Biochemist: The target is the bacterial iron donor protein CyaY: MPTRSDFANDSLFRGAVQDVYEALAEQFEDILEELEESNPTKADFFEPQLSAGSLTIAFEDNSVFMLSQQTPTHEIWLSANYTAWHFLCQQGQWIERDSGDAMTDILAQLLCEKIGLEVQIQL

The starting minibinder is: SDEDEEEEEEEEEFNKTTIKILRKQLESLKELYEKVKADPDNPELIEKFIKQKKQLIVLVKFFLEMMAARNQ

Backbone model:
């Protein structure tokens, strides 16, 4: 059974997710700058968008990666490349609830496959 | 209460975001379908259409699963 994260209440969970989204958005700006030099066409379609509770990235091939907060379970859900991942926070790290893989590693791999640029994501 | 208001705003934004994404993806798929009809012997276009259709189906399933979990 998946392990629930250690947030004491929904408000703390929502705040942690907002911090994650803001950190990711900042790093996506850095990735966009590098992509503009290496592949301007893909950069024109690389479109991160932050909303309340979700963060999406659109790409040249019309696909979308979507991170969405799942408040009832204190998780972040990711839809990408025909697959879904479900992350929970343990000891300050967001990890996939079944595999234990770090969310940052999964995101970095997915972005590299999508845009052809090696990236590192750190939270 | 403030918690109830935050939950209502979150649900409204989730619904708005979901509709926007699905509409954009459906319109893109319709445009690709027209290209396939105009060039039906092009296997690259057919494969691209099948791929985009599958992506839309997976995305719809993802949203349905999220909605189901939020209502529990």
């Amino acid at each position: 059974m998946p392990t629930r994260s250690d947030f004491a209440n929904d408000s703390l969970f929502r705040g942690a997710v907002q911090d994650v989204y803001e950190a990711l958005a900042e790093q996506f700006e850095d990735i966009l700058e590098e992509l503009e030099e290496s592949n301007p066409t893909k950069a024109d379609f690389f479109e991160p968008q932050l909303s309340a509770g979700s963060l999406t990235i659109a790409f040249e091939d019309n696909s979308v990666f979507m991170l969405s907060q799942q408040t009832p379970t204190h998780e972040i859900w990711l839809s990408a490349n025909y697959t879904a991942w479900h992350f929970l926070c343990q000891q300050g790290q967001w990890i996939e609830r079944d595999s234990g893989d770090a969310m940052t590693d999964i995101l970095a791999q997915l972005l590299c496959e999508k845009i052809g640029l090696e990236v590192q994501i750190q939270l | 209460s403030d918690e109830d208001e935050e939950e209502e705003e979150e649900e409204e934004e989730f619904n708005k975001t979901t509709i926007k994404i699905l509409r954009k993806q459906l319109e893109s798929l319709k445009e690709l379908y027209e290209k396939v009809k105009a060039d039906p012997d092009n296997p690259e276009l057919i494969e691209k259409f099948i791929k985009q259709k599958k992506q839309l189906i997976v995305l719809v399933k993802f949203f349905l699963e999220m909605m189901a979990a939020r209502n529990q």

Structural biologist: Every structure and binding outcome here is computed rather than measured.

Biochemist: What does Q52H+M66G do, in the binder's second helix?

Structural biologist: It is predicted to bind worse. The binder's Met66 lies against the target's Ser68, Gln70 and Trp77, while glycine only grazes the last two and loses a backbone hydrogen bond to Gln70. His52 also gives up the contact with the target's Asn62. Lost packing is a plausible cause, so the starting design remains the current lead.

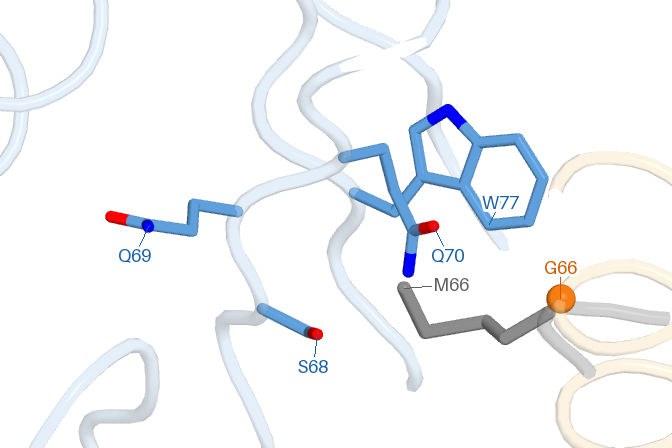
M66G beside the target's Ser68, Gln70 and Trp77, with the old side chain gray, the new one orange and target residues blue. Each close-up shows one of several predicted models, with close polar atoms joined by dashes; the description keeps to bonds found in a majority of the models.

Biochemist: How about E6N+K54P+Q55E+F62Y?

Structural biologist: Predicted binding is far worse, with no reliable placement on the target. In the current lead, Glu6 pairs with the target's Arg14, Lys54 and Gln55 touch its Tyr82, and Phe62 sits against its Trp77, Leu78, Ser79 and Ala84. Proline may disrupt the second helix, and tyrosine's hydroxyl may fit poorly, but the effects cannot be separated.

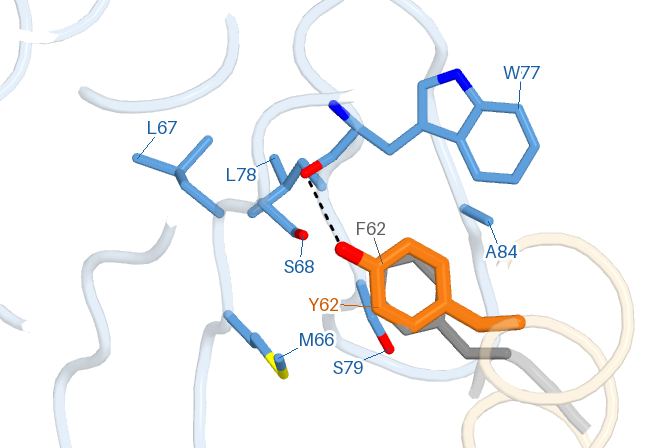
F62Y with the target's Trp77, Leu78, Ser79 and Ala84.

Biochemist: And S28A+K54M, one in each helix?

Structural biologist: This variant is predicted to bind better and becomes the current lead. Ala28 rests against the target's Asn62, where serine made a hydrogen bond. Met54 keeps lysine's contact with the target's Tyr82. Alanine favors helices and methionine offers the ring an uncharged neighbor, so either could help.

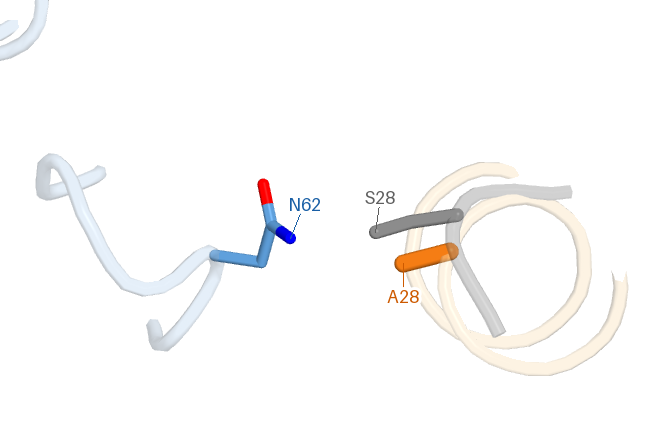
S28A next to the target's Asn62.

Biochemist: What happens with E6N+E10Y+F62E?

Structural biologist: It is predicted to bind far worse. Both first-helix glutamates lose their salt bridges to the target's Arg14, and Tyr10 lacks the old hydrogen bonds to its Gln69 and Thr71. Glu62 hydrogen-bonds to the target's His86 but leaves Leu78 and Ser79. A charge probably substitutes poorly for a well-packed ring.

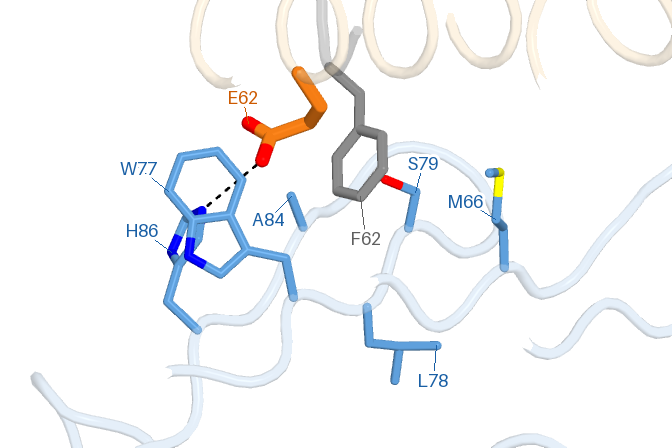
F62E among the target's Trp77, Leu78, Ser79, Ala84 and His86.

Biochemist: What about K51G+M66A, in the second helix?

Structural biologist: The prediction is worse binding. Position 51 only brushes the target's Tyr82 either way, though glycine may loosen the helix. Ala66 still reaches the target's Trp77 but loses Ser68 and Gln70. As with glycine there, a short residue seems to leave that surface uncovered.

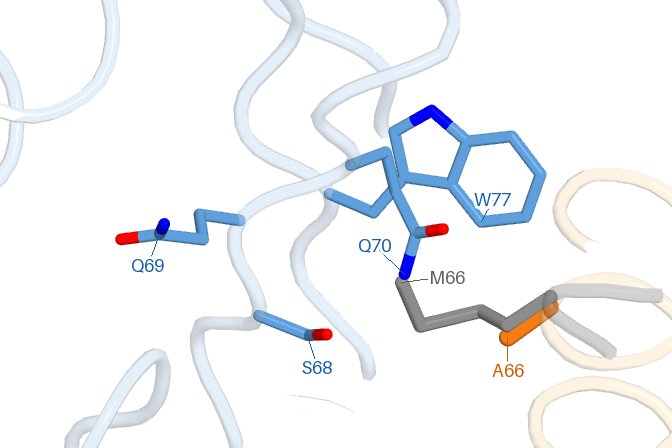
M66A with the target's Ser68, Gln70 and Trp77.

Biochemist: How does N15S+Q55N+V58T fare?

Structural biologist: It is predicted to bind better, and all three mutations carry forward. Position 15, in the first helix, has no lasting target contact before or after. In the second, Asn55 keeps the target's Ser63 but lets go of Tyr82, which Thr58 touches as valine did. The binder's Phe14 gains the target's Met66 and Ser68, while its Ile21 shifts from Met66 to Val64. That repacking may contribute, but no single cause is evident.

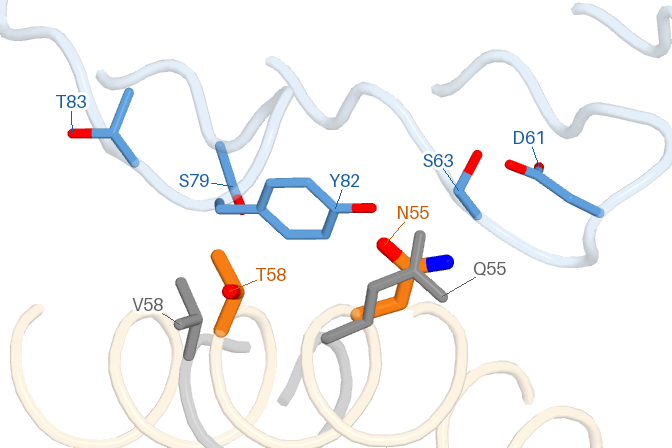
Q55N and V58T near the target's Ser63 and Tyr82.

Biochemist: And E6G+A28T, both in the first helix?

Structural biologist: That pair is predicted to bind worse. Gly6 loses the packing and salt bridge with the target's Arg14. Thr28 makes fuller contact with the target's Asn62 than alanine does, but the lost charge pair may outweigh it, and both new residues suit helices less well.

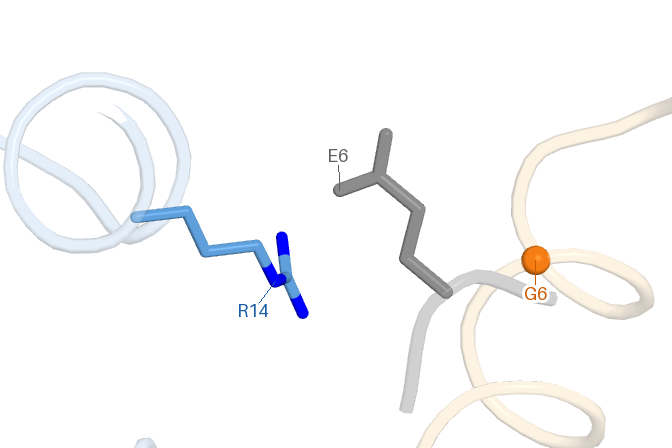
E6G beside the target's Arg14.

Biochemist: What comes of K24Y+F62W?

Structural biologist: Binding is predicted to be far worse, and the complex has no dependable arrangement. Lys24 has no persistent target contact in the current lead, whereas Phe62 touches the target's Met66, Ser68, Trp77, Leu78, Ser79 and Ala84. I suspect tryptophan is too bulky there, though Tyr24 could contribute.

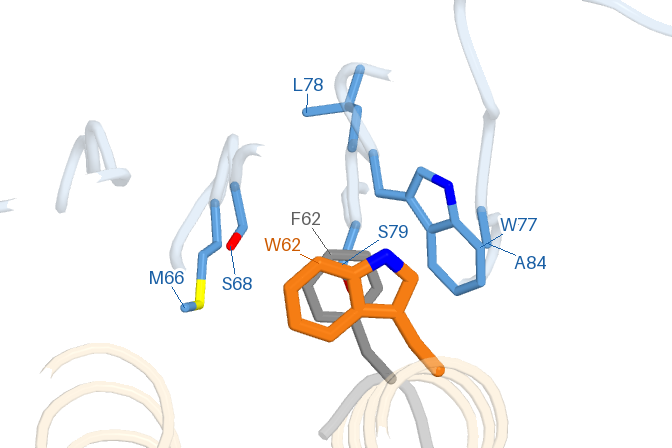
F62W with the target's Met66, Ser68, Trp77 and Ser79.

Biochemist: How about F14Y+Q52M+F62E?

Structural biologist: It is predicted to bind far worse, without a credible docking position. In the current lead, Gln52 only skims the target's Asp61 and Asn62, but Phe14 and Phe62 both cover its Met66 and Ser68. Adding a hydroxyl to one ring and swapping the other for a charge probably spoils that shared packing.

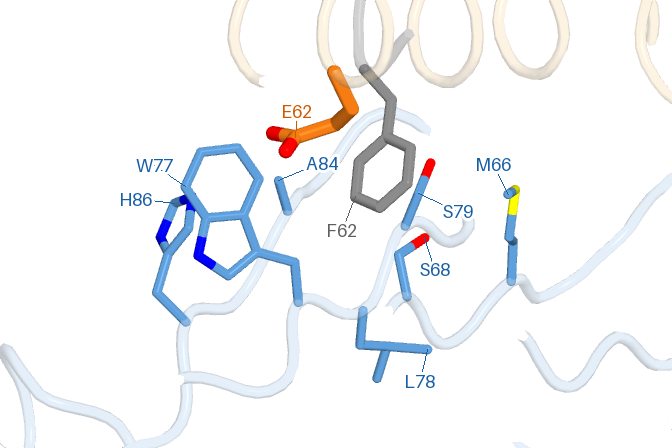
F62E near the target's Met66, Ser68 and Trp77.

Biochemist: What does E6N+Q52E+N55S give?

Structural biologist: Worse predicted binding. Asn6 keeps only a glancing contact with the target's Arg14 and cannot form a salt bridge. Ser55 loosens the contact with the target's Ser63, and Glu52 puts a negative charge near its Asp61. Each could cost something.

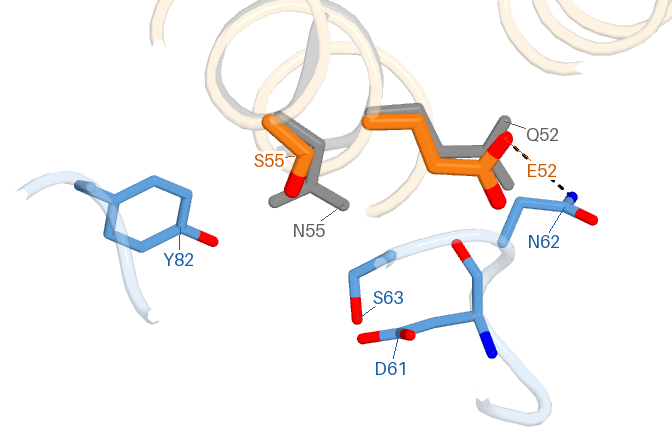
N55S and Q52E by the target's Asp61, Asn62 and Ser63.

Biochemist: And E10S+E13D+F62G+M66Q?

Structural biologist: This one is predicted to bind far worse, and its position on the target is uncertain. Serine cannot reproduce Glu10's salt bridge to the target's Arg14, aspartate shortens the side chain touching its Ser51 and Ala52, and Gly62 and Gln66 replace the nonpolar pair against its Trp77. Both helices probably lose their footing.

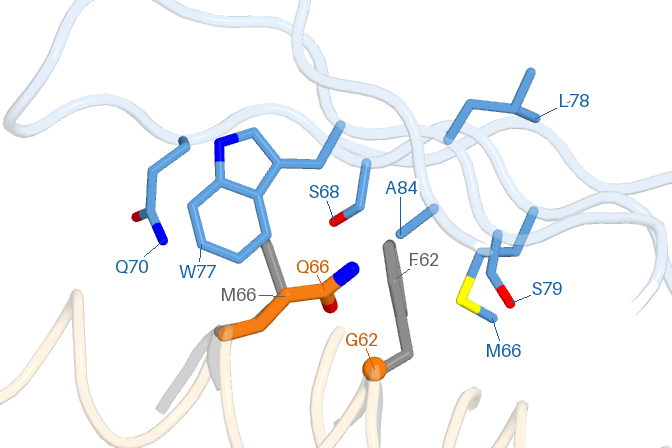
F62G and M66Q, laid onto the earlier design's pose, with the target's Ser68, Gln70 and Trp77.

Biochemist: What about E7A+E10R+F14L+L59F?

Structural biologist: The variant is predicted to bind far worse. Arg10 faces the target's Arg14, turning attraction into likely repulsion, and the binder's Glu6 loses its salt bridge too. Leu14 touches the target's Ser54 instead of Met66 and Ser68. Ala7 removes a negative charge near the target's Asp10, and Phe59 settles against its Met66, but these apparently cannot compensate.

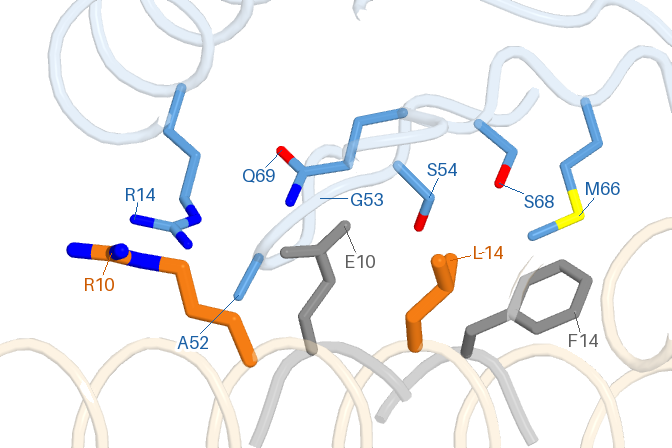
E10R and F14L with the target's Arg14, Ser54, Met66 and Ser68.

Biochemist: How does E10Q+M54N+L59V compare?

Structural biologist: It is predicted to bind about the same, so the current lead stays. Gln10 loses the target's Arg14 and Thr71 but still hydrogen-bonds to its Gln69. Asn54 eases away from the target's Tyr82, while Val59 gains packing on its Met66. Gains may offset losses, and the charge at binder position 10 appears dispensable in this combination.

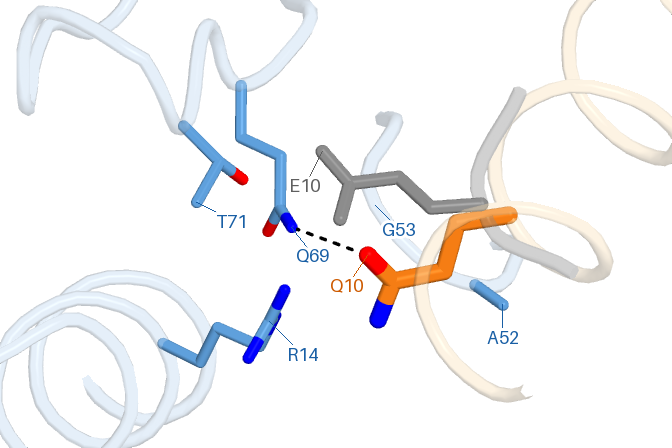
E10Q near the target's Arg14, Gln69 and Thr71.

Biochemist: And D4A+A69V, at opposite ends of the binder?

Structural biologist: The pair is predicted to bind better and is kept. Val69 retains alanine's contact with the target's Trp77 and adds Gln70, plausibly filling more space, although the binder's Phe14 and Ile21 lose contacts. Position 4 has no stable target contact either way, so any benefit from removing its charge would be indirect.

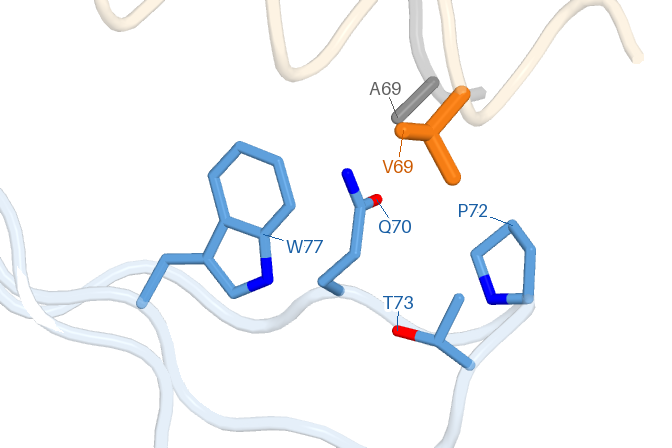
A69V beside the target's Gln70 and Trp77.

Biochemist: What happens with E7L+E10S+I21R+N55S?

Structural biologist: Far worse binding is predicted, with no trustworthy pose. Glu7 is marginal at the interface, but Glu10 links the target's Arg14, Gln69 and Thr71, which serine is probably too short to do. Arg21 puts a charge where isoleucine meets the target's Met66, and Ser55 trims the side chain against its Ser63.

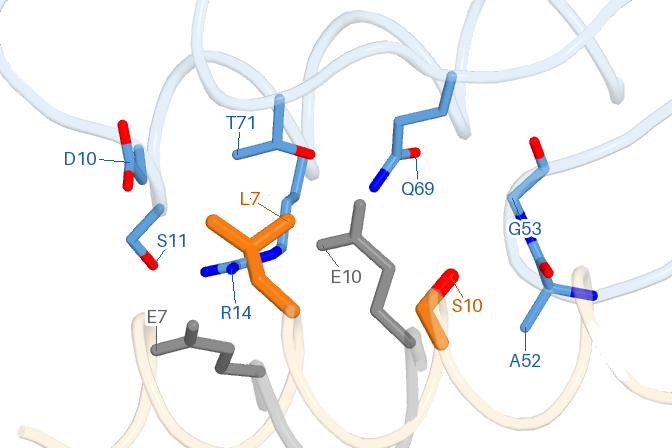
E10S and E7L, laid onto the earlier design's pose, with the target's Arg14, Gln69 and Thr71.

Biochemist: How about E3R+E7I+E65D+R70F?

Structural biologist: This variant is predicted to bind better and takes over as the current lead. In the first helix, positions 3 and 7 go from grazing the target's Arg14 to firmer contacts: Arg3 forms a salt bridge with its Asp10, and Ile7 rests on its Pro72. In the second, Asp65 stays against the target's Trp77, while Phe70 gives up arginine's hydrogen bonds and lies against Gln70 and Pro72. Matched charges and nonpolar cover for the proline may both help.

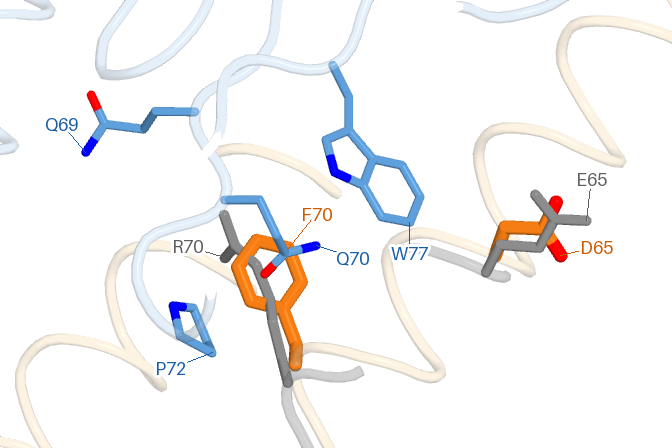
R70F and E65D with the target's Gln70, Pro72 and Trp77.

Biochemist: And Q25F+K51L+M66K?

Structural biologist: Predicted binding is essentially unchanged, so these are not kept. Phe25 trades a hydrogen bond to the backbone of the target's Asn62 for packing on Ser63 and Val64. Leu51, like lysine, scarcely reaches the target's Tyr82. Lys66 preserves methionine's packing and adds hydrogen bonds to the target's Ser68, Gln70 and Gln69 backbone, suggesting that reach matters more there than being uncharged.

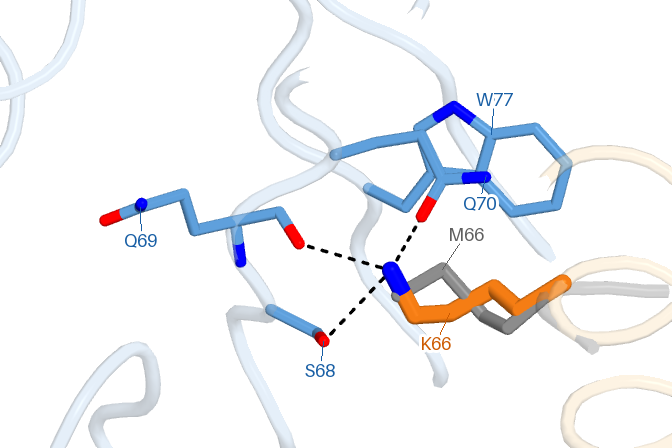
M66K among the target's Ser68, Gln69, Gln70 and Trp77.

Biochemist: Which design comes out best overall?

Structural biologist: The one carrying E3R+D4A+E7I+N15S+S28A+K54M+Q55N+V58T+E65D+A69V+R70F. It is predicted to bind far better than the start, with a confidently modelled interface. Its sequence is: SDRAEEIEEEEEEFSKTTIKILRKQLEALKELYEKVKADPDNPELIEKFIKQKMNLITLVKFFLDMMAVFNQ

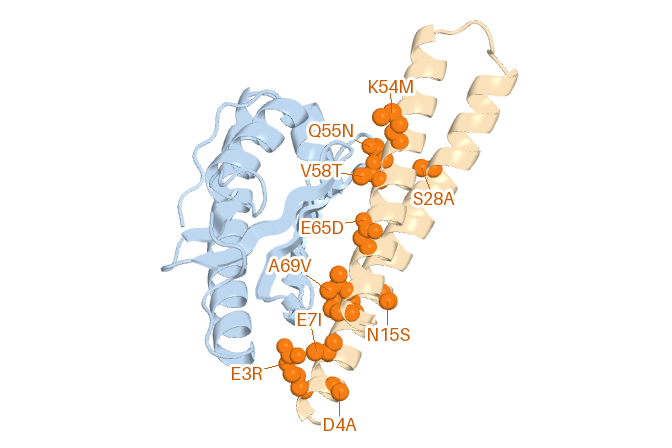
The whole final complex, with the target pale blue, the binder pale orange and side chains that differ from the start as orange spheres.

Biochemist: So what does CyaY want from a binder?

Structural biologist: The predictions favor Phe62 against the target's strands around Met66 and Trp77, with a long side chain, methionine or lysine, at binder position 66. They favor Glu6 and Glu10 facing the target's Arg14, though Gln10 is tolerated, and Arg3 facing its Asp10. Nonpolar Ile7, Val69 and Phe70 suit the target's Gln70 and Pro72 region, Phe14 and Ile21 its Met66 and Val64, and Met54 its Tyr82.

They disfavor replacing binder Phe62, shrinking Met66, removing Glu6, placing arginine opposite the target's Arg14, or putting glycine or proline in the helices. Since the mutations all come in groups, each single-position preference remains an inference.